Client: The target is a helix-turn-helix transcriptional regulator from the Burkholderia cepacia complex, with the sequence MRTSVQSPPAKPAPLKLYRIAEVARMLGVCRATVYNLVRDDRLTLVKIGRRASGITAASVEALVTNRSVE
The binder is a three-helix miniprotein of 94 residues, and the starting sequence is QNSNLSPAEQRREARIVHRELERLLERMEEIIESEEMSPREKRRALRRIFRIVERIKRIYRNNRRAMRVIRNHDGIMEWRYEMFEEAEEEEEQQ

Predicted structure:
Amino acid sequence: MRTSVQSPPAKPAPLKLYRIAEVARMLGVCRATVYNLVRDDRLTLVKIGRRASGITAASVEALVTNRSVE
Amino acid sequence: QNSNLSPAEQRREARIVHRELERLLERMEEIIESEEMSPREKRRALRRIFRIVERIKRIYRNNRRAMRVIRNHDGIMEWRYEMFEEAEEEEEQQ
Repeated sequence: MRTSVQSPPAKPAPLKLYRIAEVARMLGVCRATVYNLVRDDRLTLVKIGRRASGITAASVEALVTNRSVE
Repeated sequence: QNSNLSPAEQRREARIVHRELERLLERMEEIIESEEMSPREKRRALRRIFRIVERIKRIYRNNRRAMRVIRNHDGIMEWRYEMFEEAEEEEEQQ
């Protein structure tokens, strides 16, 4: 018996976004530090609909992996 | 002119100010993201927040550690306000 899970195409995932407060908690920093990382292009802040904003999960992941490079 | 705080006292005041400014940042985010406030109401509430920041600057003007925290938060808040205004302009054009 053979089961293959390769058939379901993984459509491009929707952009996963975190709120500023969530990123602050994830990184163990204050809100101001998260905003400074956005201003420095270390994190990417995008708008959601009318006024909500979120930080892309991809930018958080890139920040964490790039911090290991010295 | 009261600049004789010990380094420990300066750090304590800077921590108090930091907590207050973090709370103001959170409130600013809540105002910007509100679906119940009109843009005019949002601008009015945000101006009130900036007036509070100006009062904090005057209270702590002789504490260099606190002023460093204040200027950093003030710059962030002004930058965030500019993003709000840019978003409002885009919606008015649609």
What does the site look like?

Consultant: It is strongly basic, with a greasy patch in the middle. The target's Ala32, Tyr35 and Val38 offer nonpolar or aromatic surface, Asn36 is polar, and Arg19, Arg31, Arg39, Lys47, Arg50 and Arg51 bring positive charge. Helices 1 and 3 of the binder do most of the work. On helix 1, Leu25 packs against target Arg31, Ala32 and Tyr35, while Glu22, Glu26, Glu29 and Glu33 face its arginines. On helix 3, Ile76 and Trp79 cover the area around Tyr35, and Asn72 hydrogen-bonds to Asn36. Helix 2 contributes Lys42, which sits near target Arg51 with the same charge. Every structure and binding effect discussed here is calculated, not measured, so whether any of these designs really binds is unknown.

Client: Start with helix 3, where Ala87 lies close to the target's Lys47 with little contact. Had A87Y been chosen, would the binder have held onto the target more firmly?

Consultant: No, the prediction is about as firm as before, and the parent sequence keeps Ala87. Tyr87 does pack against target Lys47, which Ala87 hardly meets. The added contact seems to bring no net gain, and the contacts don't show what offsets it.

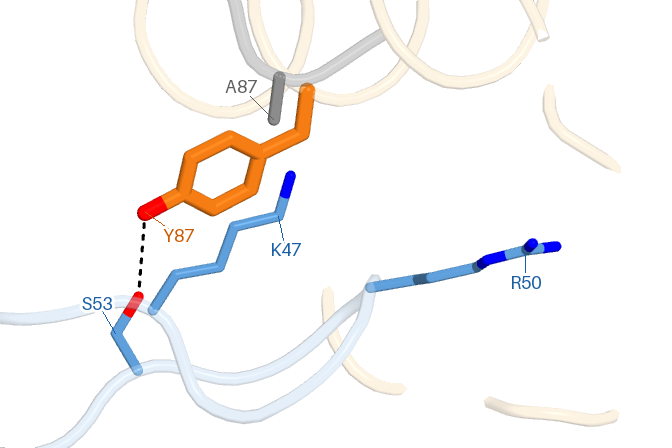
A87Y, with the old side chain in gray, the new one in orange and target residues Lys47, Arg50 and Ser53 in blue. Dashes in these pictures mark polar contacts in a single prediction; the text follows the consensus of the predictions, so the two can differ.

Client: On helix 1, Leu25 rests on target Arg31, Ala32 and Tyr35. Would L25M disrupt binding to the target?

Consultant: Yes, binding is predicted to weaken, so Leu25 stays. Met25 packs against the same three target residues, and Ile76 of the binder even picks up packing on target Arg39. The contacts therefore don't account for the loss.

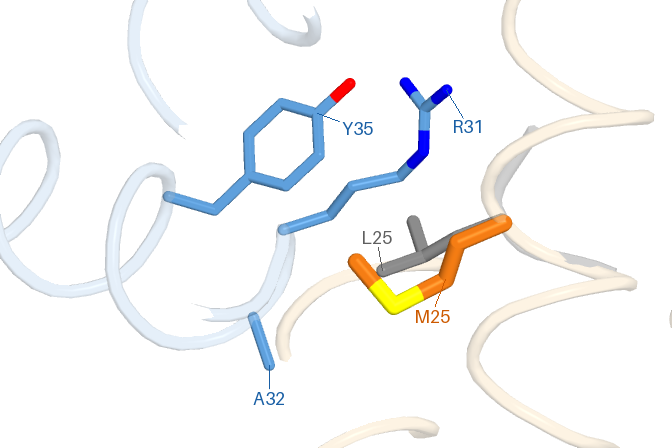
L25M beside target residues Arg31, Ala32 and Tyr35.

Client: Gly75 on helix 3 sits near target Arg39 but has no side chain to offer it. We would like to know, if possible, whether the G75S variant should be considered a downgrade from the parent sequence.

Consultant: No, an upgrade by prediction, and Ser75 joins the parent sequence. The new side chain hydrogen-bonds to target Arg39, where glycine makes almost no contact. Leu25 loses its packing on target Ala32 in this model. A small polar group probably suits the arginine well enough to outweigh that.

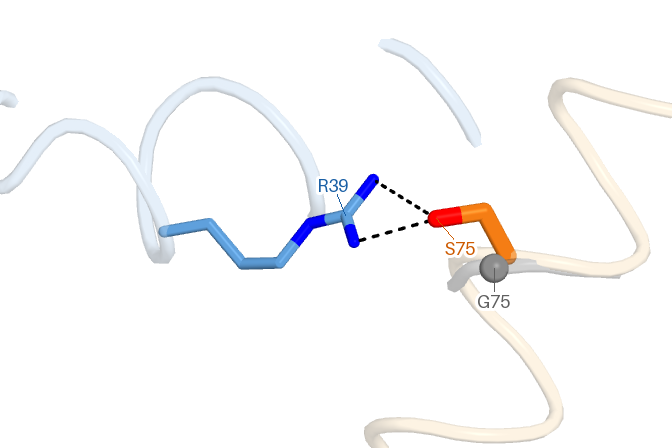
G75S beside target residue Arg39.

Client: Further along helix 3, Glu91 packs against target Arg50 and forms a salt bridge with it. What's the verdict on E91Y?

Consultant: Favourable: predicted binding improves, and Tyr91 is carried forward. The tyrosine gives up the salt bridge but still packs on target Arg50, and the binder's Glu88 now forms a salt bridge with that same arginine. A likely reading is that an aromatic ring suits the arginine while a neighbouring acid still answers its charge.

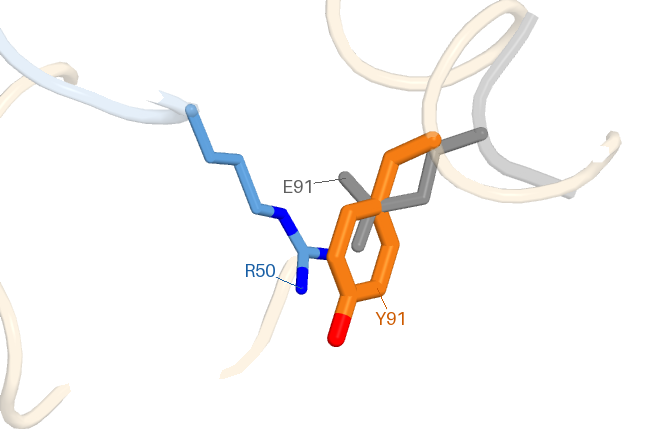
E91Y beside target residue Arg50.

Client: Glu33 is near the end of helix 1, packed on target Ala52, with the basic Arg19 in the neighbourhood. Had E33Y been chosen, would the binder have held onto the target more firmly?

Consultant: No, far less firmly according to the model, so Glu33 stays. Tyr33 gains a hydrogen bond to target Ser53. In exchange, the backbone hydrogen bond from the binder's Ser34 to target Arg51 disappears, as does Ile76's packing on target Asn36. Losing a negative charge on such a basic surface may also contribute.

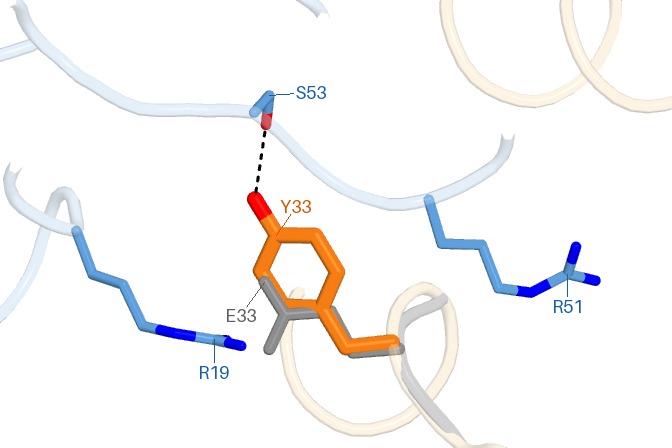
E33Y, with the old binder laid onto the new pose, beside target residues Arg19, Arg51 and Ser53.

Client: Ile76 is central on helix 3, packed against target Ala32, Tyr35 and Asn36. Would I76A disrupt binding to the target?

Consultant: Yes, binding is predicted to be badly disrupted, and Ile76 is kept. Ala76 still reaches target Ala32 and Tyr35 but no longer packs on Asn36. Leu25 regains target Ala32, and both Ser75 and the backbone of Asn72 gain hydrogen bonds to target Asn36, yet these don't make up the difference. The small side chain probably leaves too little nonpolar bulk at the centre.

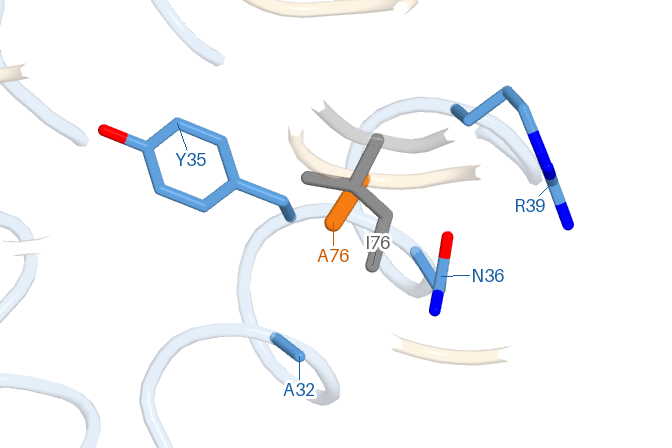
I76A beside target residues Ala32, Tyr35, Asn36 and Arg39.

Client: Asn72, one turn earlier, hydrogen-bonds to target Asn36. We would like to know, if possible, whether the N72I variant should be considered a downgrade from the parent sequence.

Consultant: Yes, a large downgrade by prediction, so Asn72 remains. Ile72 hardly contacts target Asn36, and the hydrogen bond is gone. The simplest inference is that a purely nonpolar side chain cannot satisfy a polar partner.

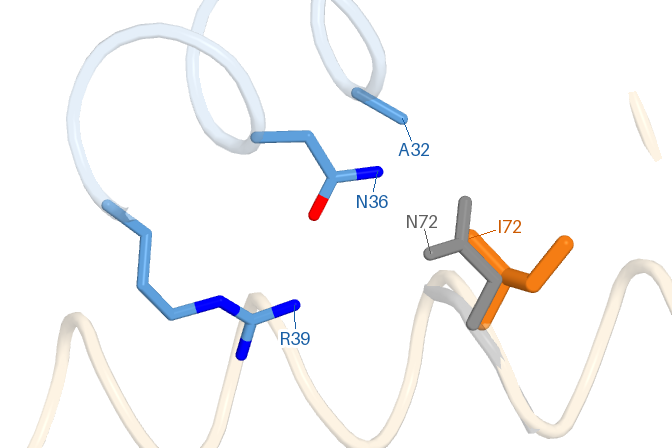
N72I beside target residues Ala32, Asn36 and Arg39.

Client: Glu88 is the residue now holding a salt bridge to target Arg50. What's the verdict on E88V?

Consultant: Unfavourable, with weaker predicted binding; Glu88 stays. Val88 hardly meets target Arg50, and the salt bridge is lost. Other binder residues do gain contacts: Leu25 on target Ala32, Glu35 on Arg51, and Glu86 through a salt bridge to Lys47. They appear not to compensate for the charge missing opposite Arg50.

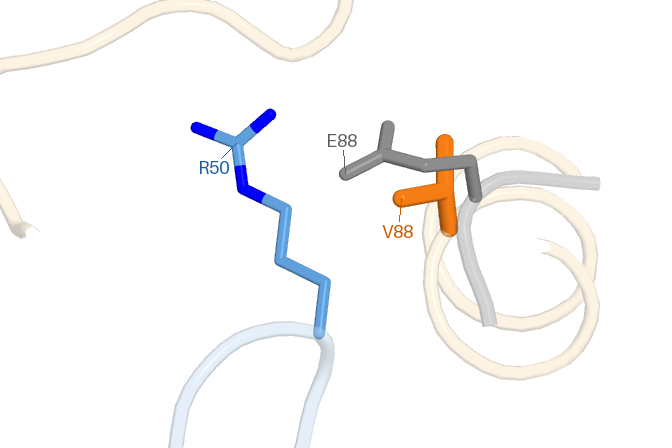
E88V beside target residue Arg50.

Client: Back to Ile76, against target Ala32, Tyr35 and Asn36. Had I76Q been chosen, would the binder have held onto the target more firmly?

Consultant: No, far less firmly by prediction, and the parent sequence is unchanged. The model can't settle on a trustworthy placement for this variant, so there are no new contacts to interpret. Glutamine is of fair size but polar, which probably fits poorly where isoleucine covers largely nonpolar surface.

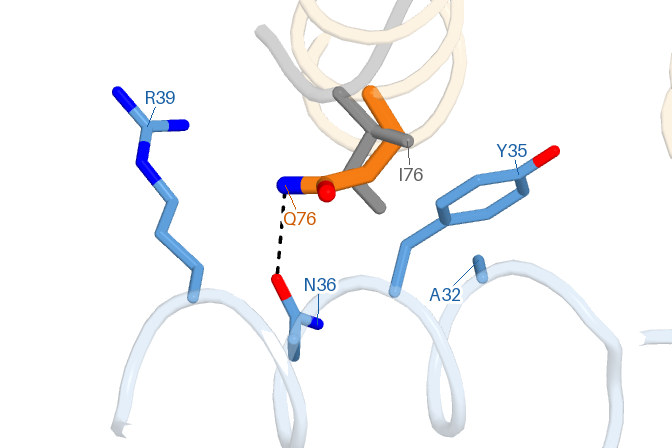
I76Q beside target residues Ala32, Tyr35, Asn36 and Arg39.

Client: On helix 2, Lys42 sits close to target Arg51, positive against positive. Would K42W disrupt binding to the target?

Consultant: No, it is predicted to enhance binding, and Trp42 enters the parent sequence. The tryptophan packs on target Arg51, replacing a like-charge encounter with an aromatic contact, which plausibly explains the gain. Elsewhere on the binder, Leu25 packs on target Ala32, Glu29 packs on Ile20, and the backbone of Met37 hydrogen-bonds to Arg51.

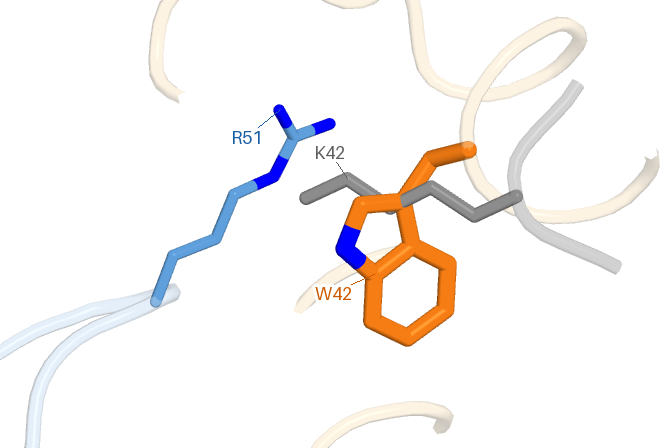
K42W beside target residue Arg51.

Client: Glu35 is in the loop between helices 1 and 2, only just within reach of target Arg51. We would like to know, if possible, whether the E35K variant should be considered a downgrade from the parent sequence.

Consultant: Yes, a downgrade by prediction, so Glu35 stays. Lys35 has no lasting contact with the target, and Trp42 loses its packing on target Arg51. Placing a positive charge near that arginine is probably unhelpful, even though Glu35 itself makes little contact.

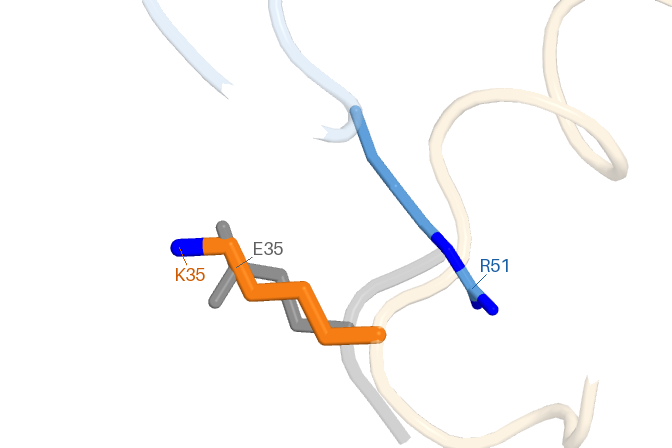
E35K beside target residue Arg51.

Client: In the present parent sequence, Glu88 packs on target Arg50 and forms salt bridges with both Arg50 and Arg51. What's the verdict on E88A?

Consultant: Unfavourable, with weaker binding expected; Glu88 is retained. Ala88 makes no steady contact with the target, so the packing and both salt bridges go. Alanine has neither the charge nor the reach to replace them.

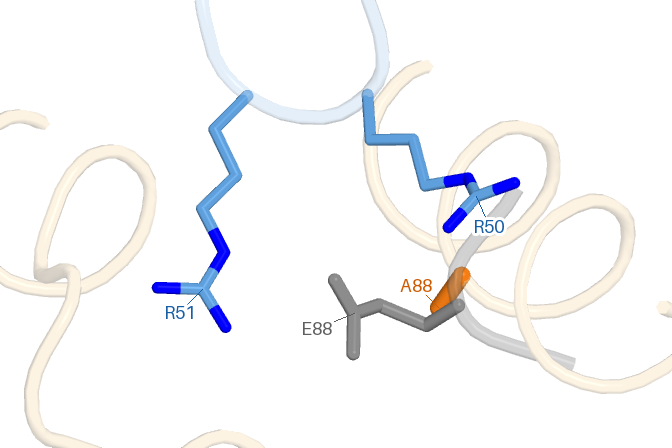
E88A beside target residues Arg50 and Arg51.

Client: Glu22 on helix 1 packs on target Cys30 and Arg31, and its side chain hydrogen-bonds to the backbone of Arg31 and Ala32. Had E22M been chosen, would the binder have held onto the target more firmly?

Consultant: No, the model predicts a far weaker hold, and Glu22 stays. No dependable pose emerges for the variant, so its contacts can't be read. Methionine's side chain is uncharged and can't make those hydrogen bonds, which is a likely part of the problem.

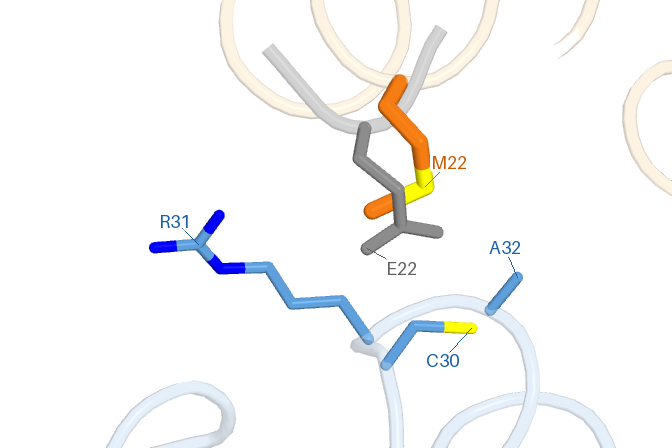
E22M beside target residues Cys30, Arg31 and Ala32.

Client: Leu25 again, against target Arg31, Ala32 and Tyr35. Would L25Y disrupt binding to the target?

Consultant: Yes, severely, by prediction, and Leu25 is kept. Here too the model offers no pose worth trusting. Tyrosine is larger than leucine and carries a polar hydroxyl, so it may not fit the space, but without a reliable structure that remains a guess.

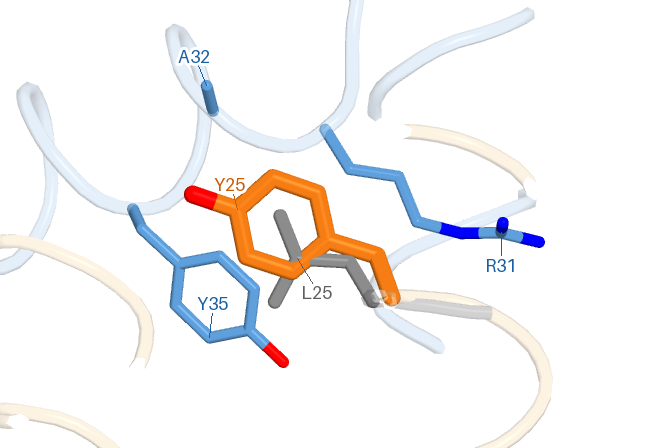
L25Y beside target residues Arg31, Ala32 and Tyr35.

Client: Ser34, in the loop after helix 1, hydrogen-bonds to target Arg51 through its backbone. We would like to know, if possible, whether the S34T variant should be considered a downgrade from the parent sequence.

Consultant: Yes, a downgrade by prediction, so Ser34 stays. Thr34 keeps the same backbone hydrogen bond to target Arg51, and no other contact change stands out. The contacts leave this result unexplained.

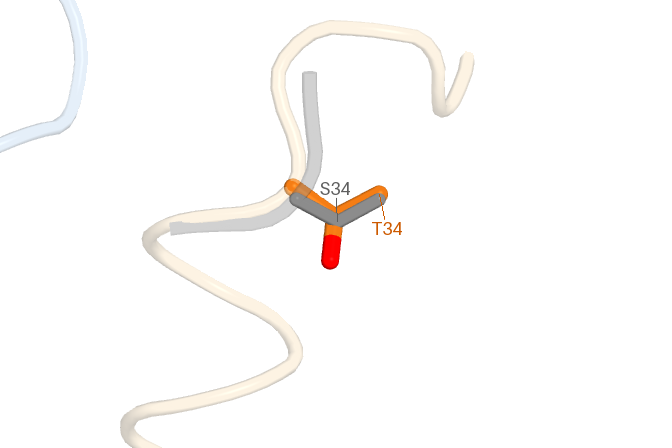
S34T in its loop, with no target residue close enough to be drawn.

Client: What's the verdict on L25F, at the position facing target Arg31, Ala32 and Tyr35?

Consultant: Unfavourable, with weaker predicted binding; Leu25 remains. Phe25 packs on the same three target residues, and Ile76 adds packing on target Arg39. However, Glu29 loses Ile20 and Trp42 loses Arg51. The bulkier ring may be shifting its surroundings slightly.

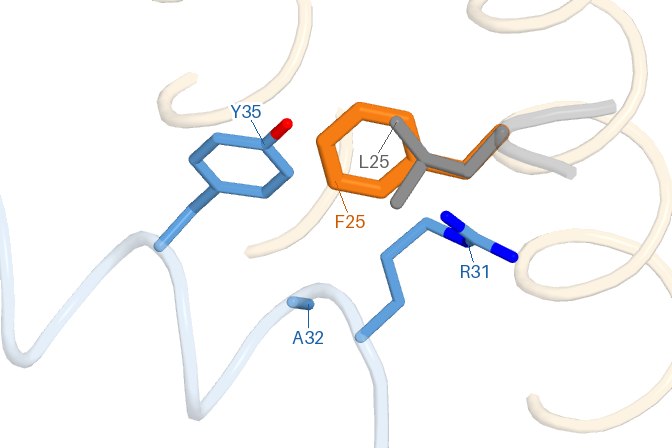
L25F beside target residues Arg31, Ala32 and Tyr35.

Client: At Glu88, with its salt bridges to target Arg50 and Arg51, had E88R been chosen, would the binder have held onto the target more firmly?

Consultant: No, less firmly by prediction, and Glu88 stays. Arg88 has little contact with target Arg50, and both salt bridges vanish. The edit sets positive charge against positive charge, which most likely repels.

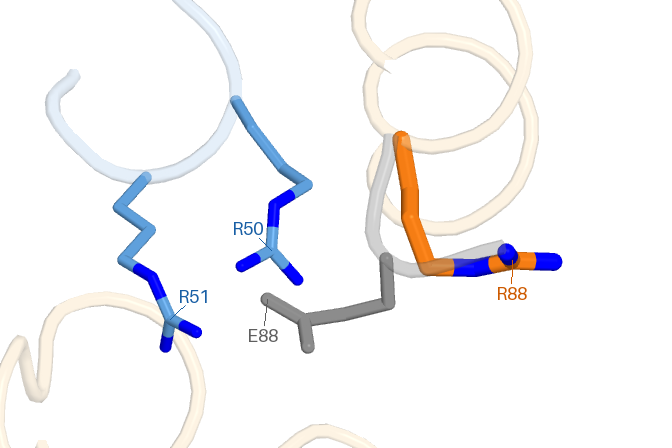
E88R beside target residues Arg50 and Arg51.

Client: E88V was examined before Trp42 joined the parent sequence. Would E88V disrupt binding to the target in the present background?

Consultant: Yes, binding is again predicted to weaken, and Glu88 is kept. Val88 has no steady contact with the target, whereas Glu88 packs on Arg50 and bridges to Arg50 and Arg51. The unfavourable prediction holds in both backgrounds, consistent with a need for negative charge here.

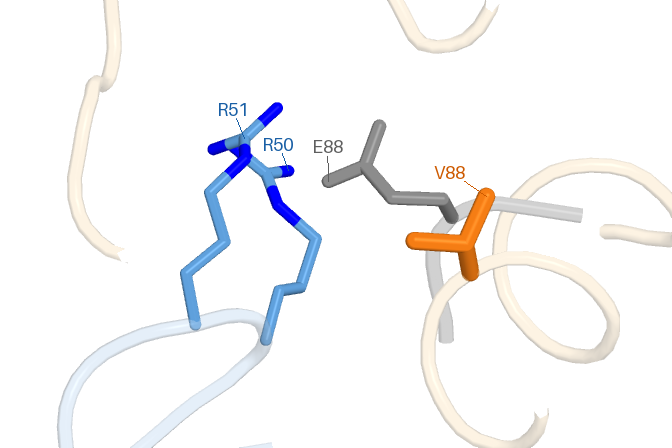
E88V beside target residues Arg50 and Arg51.

Client: Which design stands at the end?

Consultant: The parent sequence carrying G75S+E91Y+K42W, predicted to bind far better than the starting design: QNSNLSPAEQRREARIVHRELERLLERMEEIIESEEMSPREWRRALRRIFRIVERIKRIYRNNRRAMRVIRNHDSIMEWRYEMFEEAEEEYEQQ

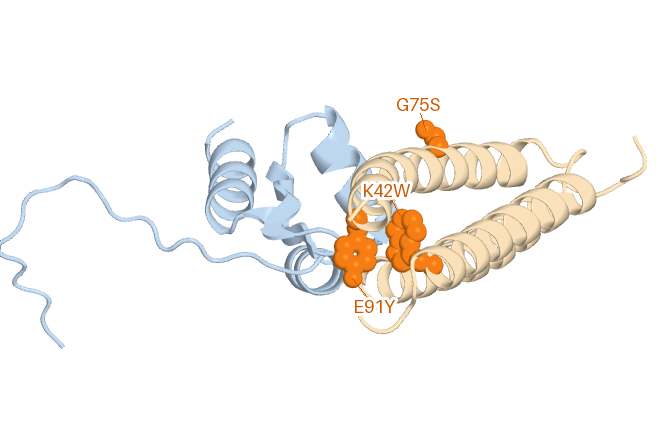
The whole final complex, with the target in pale blue, the binder in pale orange and the side chains that differ from the start as orange spheres.

Client: What, then, does this target want from a binder?

Consultant: The predictions favor a nonpolar centre ringed by acids and well-placed aromatics. At the centre, they favor leucine at 25 over methionine, phenylalanine or tyrosine, and isoleucine at 76 over alanine or glutamine. Asn72 should stay polar to pair with target Asn36, and Ser75 adds a hydrogen bond to Arg39.

Around the rim, Glu22 and Glu33 look hard to replace, though only one substitution was modelled at each. Glu88 has more support: valine, alanine and arginine are all predicted to be worse opposite target Arg50 and Arg51. Aromatic side chains help at 42 and 91, where they pack on those arginines, but not everywhere: Tyr87 gains contact without predicted benefit, and Tyr33 costs a great deal.

What to avoid is added positive charge near Arg50 and Arg51, lost acids at the rim, and a shrunken or polar residue at 76. The loop deserves caution too, since even the mild S34T is predicted to hurt for reasons the contacts don't reveal.